The target is the PknH-like extracellular domain-containing protein from an unclassified Mycobacterium.

Target sequence: MATINSIEGTTDIGPPPGDNGKDDYAYSGVSTDRPECSEVHTPALDSELDNSGWIGVRTQSLQDRDGARHRNHSAAIYFATAKATNDFAAKQAQAWPKCSGATLHLTERGHPSSIWTAGTVTNHDGMLSITNTQEGGGGWQCQRALAARNNIVIDVRSCGENRTDQAITIATKMAERVTTR

Starting minibinder sequence: SEEEIRERLRELFERIDENPDDDEAWEEFEEIVRSTPLETLERIADKADDEDFRDFIIQMILLSLL

All structures and binding outcomes here come from computation, not experiment.

Variant 1 introduces L38F+L62V+L63E+L65F into the starting binder, the initial baseline. Leu38 in helix 3 contacts target Val178 and Arg181. In helix 4, Leu62 covers target Gly56–Arg58 and Ala76–Tyr78, Leu63 touches Lys22, and Leu65 meets Ile152, Arg177 and Val178. Computed binding goes down, and the baseline stays. Glu63 forms salt bridges with target Lys22 and Arg58, Phe38 moves toward Tyr78, and Phe65 adds Arg181. The shorter Val62 reaches only Arg58, Ala76 and Tyr78, which may offset these gains.

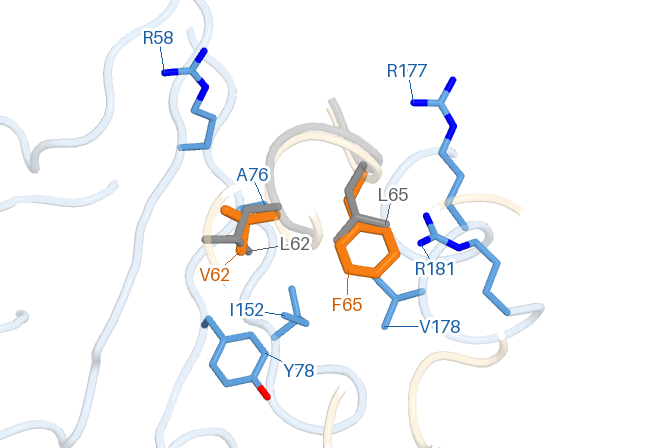
L62V and L65F near target Arg58, Tyr78 and Val178, with old side chains gray, new ones orange and target residues blue. Only one of the repeated predictions is pictured each time, with dashes for its possible hydrogen bonds; the discussion ignores those that don't recur across predictions.

Variant 2, E42L+L62D+L63E, replaces the same two helix 4 leucines along with Glu42, which lies in helix 3 against target Tyr78. It is far superior by the score and becomes the baseline. The binder shifts, with Leu42 contacting target Ile55, Tyr78 and Asn151, and Asp62 hydrogen-bonding to Tyr78. Glu63 has no stable partner. Added nonpolar contact at 42 and the new hydrogen bond plausibly help, but their contributions are not separated.

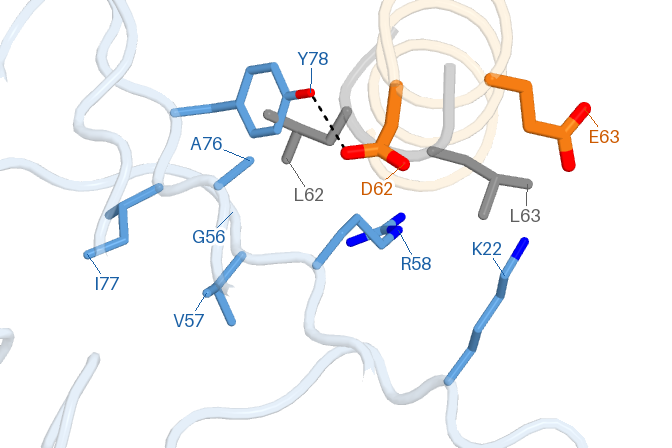
L62D and L63E with target Lys22, Arg58 and Tyr78.

In variant 3, L38K+I58L+D62N, the outgoing Leu38 touches target Asn150 and Ile152, binder Ile58 touches Ile55, Arg58 and Tyr78, and Asp62 lies against Arg58 and Tyr78. Predicted binding falls sharply, and the mutations are dropped. Asn62 keeps the hydrogen bond to target Tyr78, but Lys38 loses Asn150, Leu58 loses Arg58, and the backbones of binder Val33 and Thr36 release Arg181. Removing a negative charge beside Arg58 and placing a positive one against nonpolar Ile152 may both be costly.

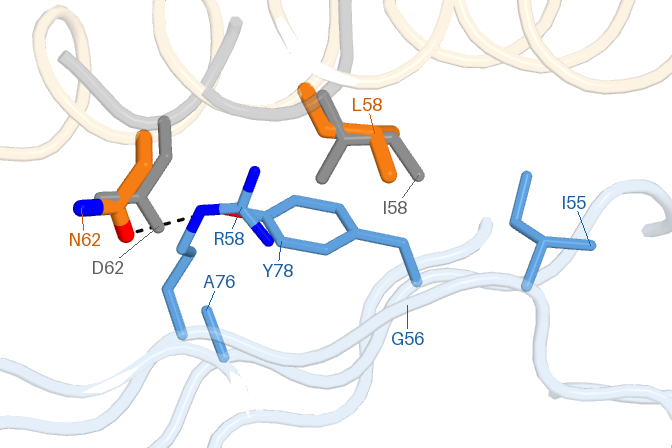
I58L and D62N beside target Ile55, Arg58 and Tyr78.

Variant 4 carries L41N+L42P+D55F+L66V. Binder Leu41 grazes target Arg181, Leu42 sits against Ile55, Tyr78 and Asn151, Asp55 makes a backbone hydrogen bond to Arg58, and the terminal Leu66 contacts Met174 and Arg177. The combination is computed to be highly unfavorable and is discarded. No reliable binding pose emerges. Proline could disrupt helix 3, although any of the mutations might contribute.

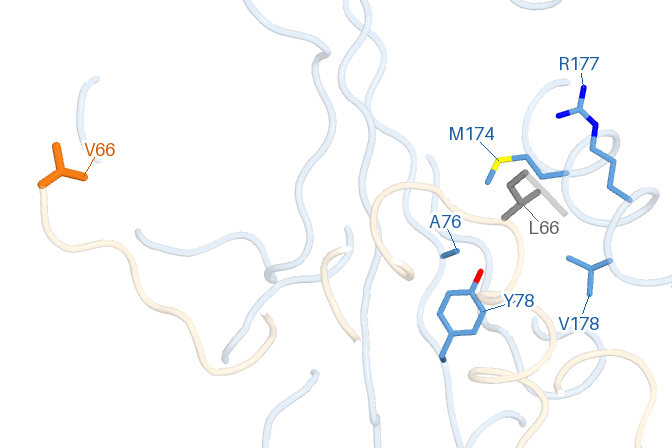
L66V overlaid on the baseline pose, near target Met174 and Arg177.

Variant 5 is D62L alone, removing the aspartate that touches target Arg58 and hydrogen-bonds to Tyr78. It is expected to reduce affinity, so Asp62 stays. Leu62 reaches target Val57, Arg58, Ala76, Tyr78 and Ile152, but the binder moves, Leu42 loses Ile55 and Asn151, and Thr36 loses its bond to Arg181. In this background, broader packing at 62 apparently comes at the expense of contacts elsewhere.

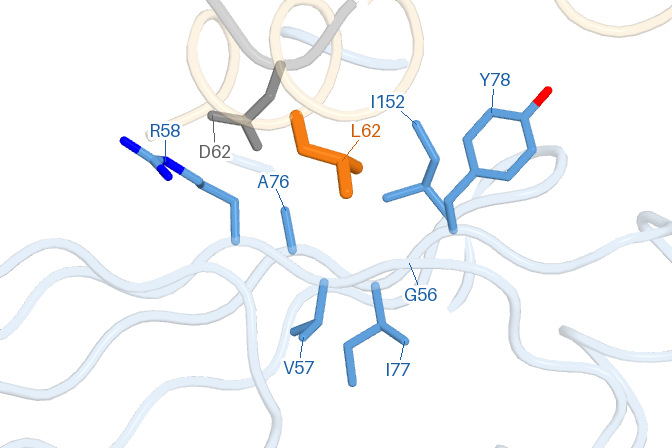
D62L among target Val57, Arg58, Ala76, Tyr78 and Ile152.

Variant 6, L42N+R54K+L65F, alters Leu42 at the target's Ile55/Tyr78/Asn151 patch, Arg54 at the fringe of target Ile55, and Leu65 against target Arg181. It proves far inferior by the score, leaving the baseline unchanged. The complex cannot be modelled with confidence. Lost nonpolar contact at 42 or extra bulk at 65 could be responsible.

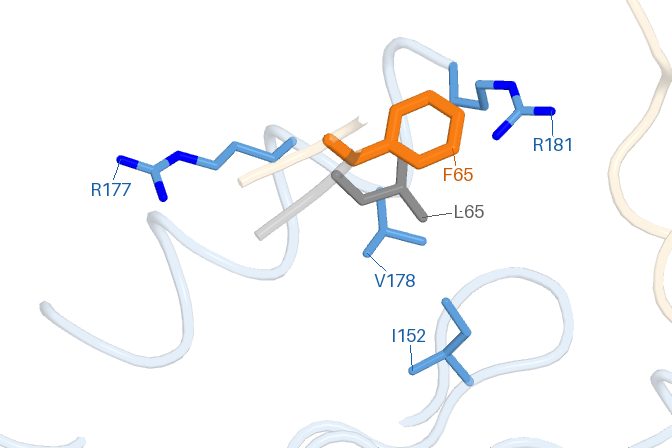
L65F overlaid on the baseline pose, with target Ile152, Arg177, Val178 and Arg181.

Variant 7 combines D46S+R54P+I61F+L66E. Binder Asp46 contacts target Ile55 and Ala80, Arg54 and Ile61 brush Ile55 and Tyr78 respectively, and Leu66 rests on Met174 and Arg177. Computed binding declines, and the variant is set aside. Phe61 packs against target Tyr78 and Arg181, while Glu66 leaves the target helix for a salt bridge with Lys22. Ser46 only skims Ala80, and Pro54 has no lasting contact. The lost packing, or proline within helix 4, may outweigh the additions.

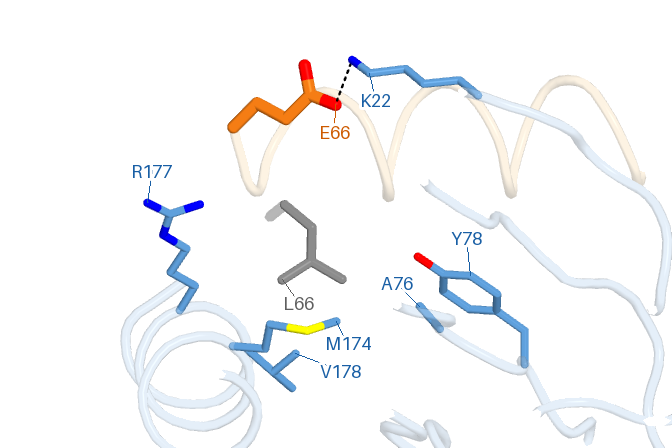
L66E with target Lys22, Met174 and Arg177.

Variant 8, E39L+L42Y+L66V, changes binder Glu39, marginally in contact with target Ala80 and Asn151, together with Leu42 beside Tyr78 and Leu66 beside Met174 and Arg177. The set is expected to reduce affinity greatly and is not kept. Its placement on the target is uncertain. Tyrosine may be too large at 42, or valine too short at 66.

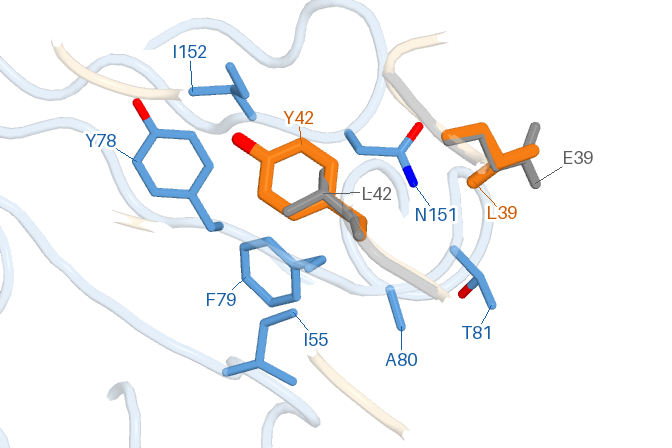
L42Y and E39L overlaid on the baseline pose, near target Ile55, Tyr78, Ala80 and Asn151.

Variant 9 isolates L42N, exchanging the leucine against target Ile55, Tyr78 and Asn151 for a polar amide. Computed binding goes down steeply, and Leu42 remains. No dependable pose is found, suggesting that this baseline relies on the leucine's nonpolar contact. This mutation alone could account for the result of variant 6.

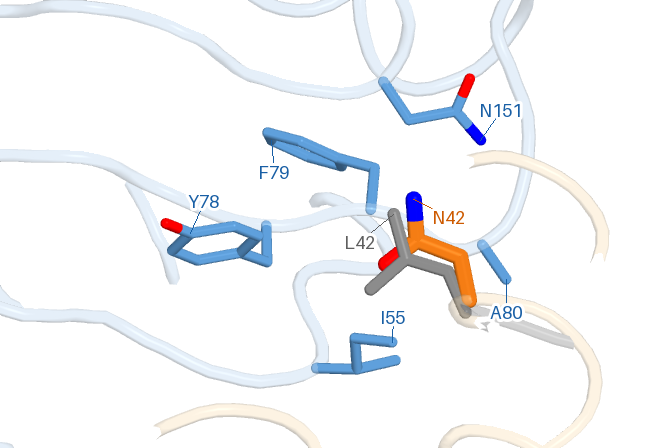
L42N overlaid on the baseline pose, beside target Ile55, Tyr78 and Asn151.

Variant 10 is E11A+T36S+L42N+L65V. Binder Glu11 in helix 1 has no regular target contact, the backbone of loop residue Thr36 bonds to target Arg181, Leu42 occupies the patch around Tyr78, and Leu65 leans on Arg181. This variant is superior by the score, and all four mutations carry forward. In a shifted pose, Asn42 hydrogen-bonds to target Tyr78 and Asn151. Val65 settles against Ala76, Met174 and Val178, its backbone bonding to Arg177, and Glu63 pairs with Lys22. Ser36 only grazes Arg181, and Ala11 stays clear of the target. Since L42N alone is unfavorable, its value depends on the accompanying mutations. The compact Val65 may allow a seating in which the amide finds partners.

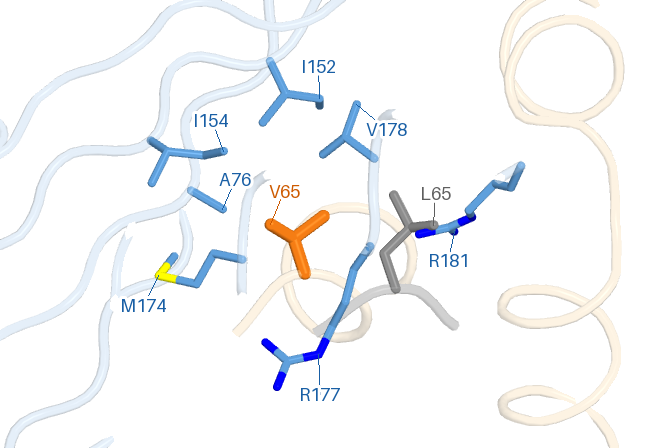
L65V among target Ala76, Met174, Arg177 and Val178.

Variant 11, N42D+I58V+D62A, modifies the hydrogen-bonding Asn42, binder Ile58 on target Tyr78, and Asp62 on target Arg58 and Ala76. It is computed to be strongly unfavorable, and the baseline stands. Asp42 keeps both hydrogen bonds but no longer packs against Tyr78, Val58 adds target Ile55, and Ala62 retains the aspartate's neighbors. These contacts explain little of so large a drop, though a charge at 42 and smaller side chains in helix 4 may matter.

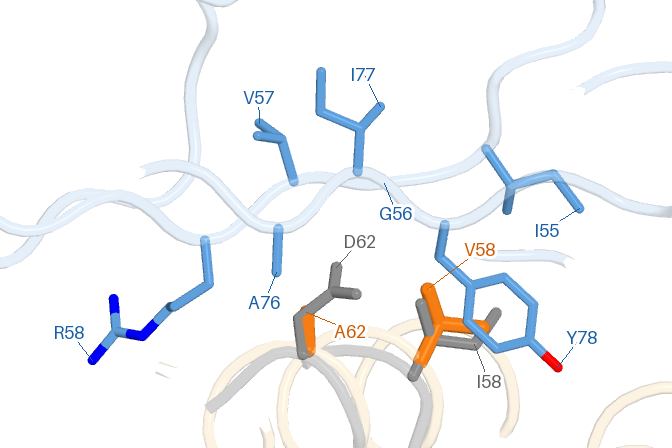
D62A and I58V near target Ile55, Arg58, Ala76 and Tyr78.

Variant 12 makes the single mutation L66V. In this baseline, Leu66 lies across target Arg58, Thr59, Ser74 and Ala75, with a backbone hydrogen bond to Arg177. Predicted affinity drops markedly, so the leucine is retained. As in both earlier variants containing Val66, no well-defined pose results. The shorter, β-branched side chain probably cannot provide the reach that secures the binder's end.

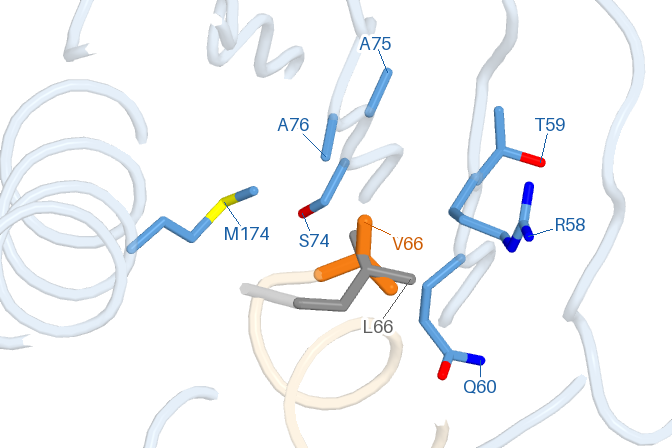
L66V with target Arg58, Thr59, Ser74 and Ala75.

Variant 13 introduces L38F+E39D+N42S+Q59Y. Binder Leu38 touches target Asn150, Glu39 hydrogen-bonds to it, Asn42 bridges Tyr78 and Asn151, and Gln59 lightly contacts Asp24, Val57 and Arg58. The score rates this variant far inferior, and it is abandoned. Phe38 packs against target Tyr78, Ile152 and Arg181, but Asp39, Ser42 and Tyr59 make only glancing contacts, and binder Ile58 slips off Tyr78. The shortened side chains at 39 and 42 likely fall short of their hydrogen-bond partners.

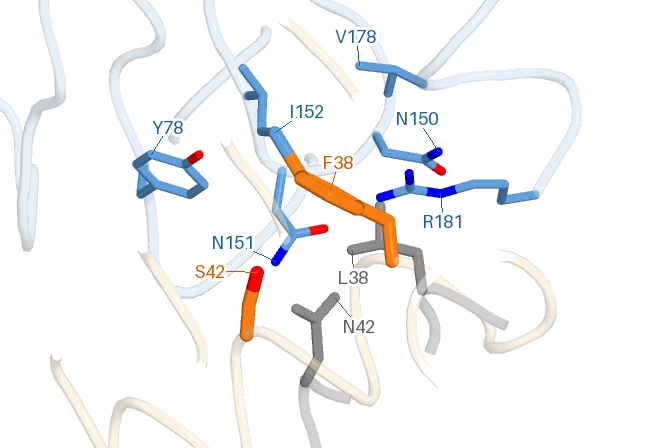
L38F and N42S near target Tyr78, Asn151, Ile152 and Arg181.

Variant 14 applies D62L to the current baseline, where Asp62 touches target Arg58 and Ala76 without bonding to Tyr78. The mutation is expected to enhance affinity and is adopted. Leu62 spreads over target Val57, Arg58, Ala76, Ile77, Tyr78 and Ile152, while Leu38 gains Ile152 and Gln59 hydrogen-bonds to Arg58. In contrast to variant 5, the pose holds and no Tyr78 hydrogen bond is sacrificed, which may explain the opposite outcome.

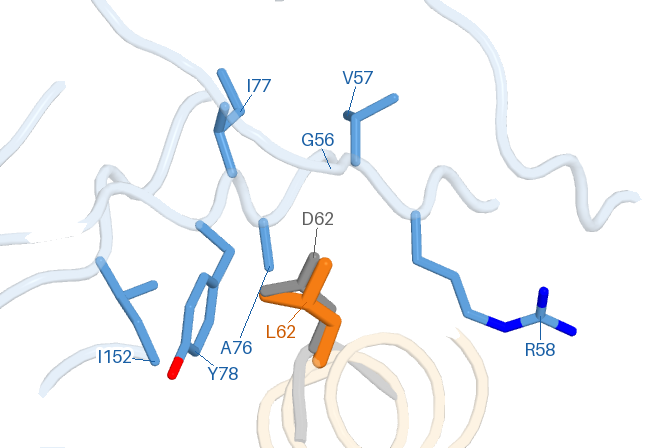
D62L against target Val57, Arg58, Ala76, Ile77, Tyr78 and Ile152.

Variant 15 comprises S36T+D49E+E63L+V65F. Binder Ser36 brushes target Arg181, loop residue Asp49 lacks a steady partner, Glu63 forms salt bridges with Lys22 and Arg58, and Val65 fits against Ala76, Met174 and Val178. Computed binding goes down substantially, and the baseline is kept. The model gives no trustworthy pose. Leucine cannot make the salt bridges, and phenylalanine may overfill the valine's site, but neither effect is isolated.

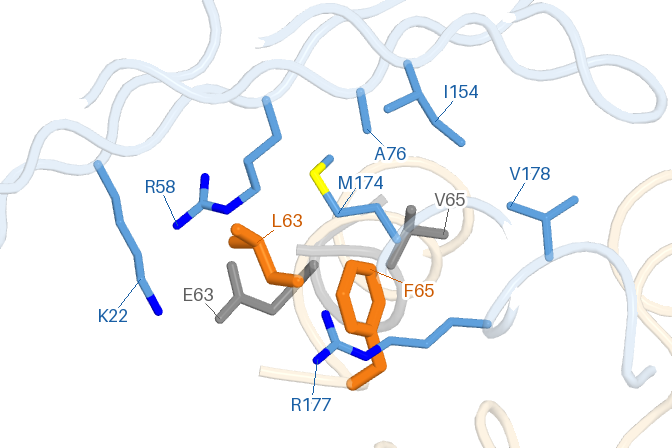
V65F and E63L overlaid on the baseline pose, with target Lys22, Arg58, Ala76, Met174 and Val178.

Variant 16, N42W, replaces the amide bonded to target Tyr78 and Asn151 with an indole. It is computed to be very unfavorable, and Asn42 stays. Trp42 contacts target Tyr78, Asn150 and Asn151 but makes neither hydrogen bond. Binder Leu38 moves from Asn150 and Ile152 to Val178 and Arg181, and Gln59 loses its bond to Arg58. The large ring appears to displace its neighbor while removing useful polar contacts.

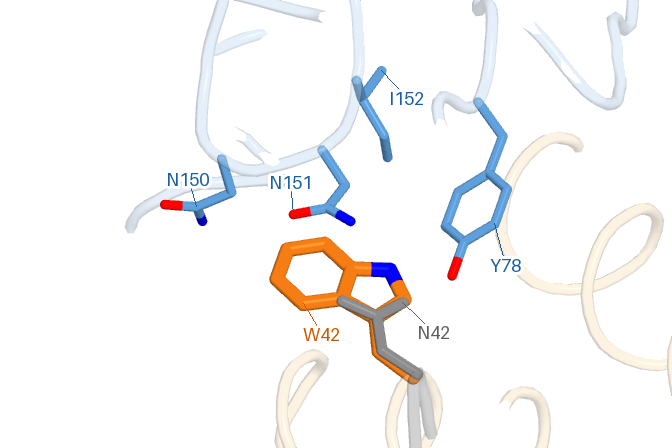
N42W beside target Tyr78, Asn150, Asn151 and Ile152.

The best design is variant 14, which differs from the start by E11A+T36S+E42N+L63E+L65V. It is far superior to the start by the score, and its interface is predicted with confidence.

Final sequence: SEEEIRERLRALFERIDENPDDDEAWEEFEEIVRSSPLETLNRIADKADDEDFRDFIIQMILESVL

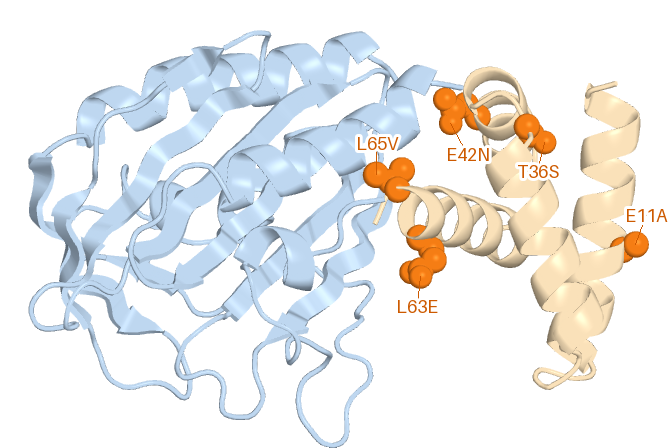
The whole final complex, with the target pale blue, the binder pale orange and side chains differing from the start as orange spheres.

For this target, the predictions favor aliphatic side chains from the end of helix 4 and the binder's terminus. Leu62 covers the target strands around Arg58 and Ala76–Tyr78, a compact Val65 meets Met174 and Val178, and Leu66 reaches Thr59, Ser74 and Ala75. Binder Leu38 packs against target Ile152, and Ile58 and Ile61 against Tyr78. Polar contacts surround this core: Asn42 bonds to target Tyr78 and Asn151, Gln59 to Val57 and Arg58, and Ser64 and the Val33 backbone to Arg181, while acidic Glu63 pairs with Lys22 and Arg58.

The preferences at 42 and 62 depend on the pose, with leucine and aspartate favored in one seating, and asparagine and leucine in the one adopted with Val65. On single-mutation evidence, the predictions disfavor tryptophan at 42 and valine at 66. Phenylalanine at 38 or 65 and proline within the contacting helices also warrant caution, although they appear only alongside other mutations.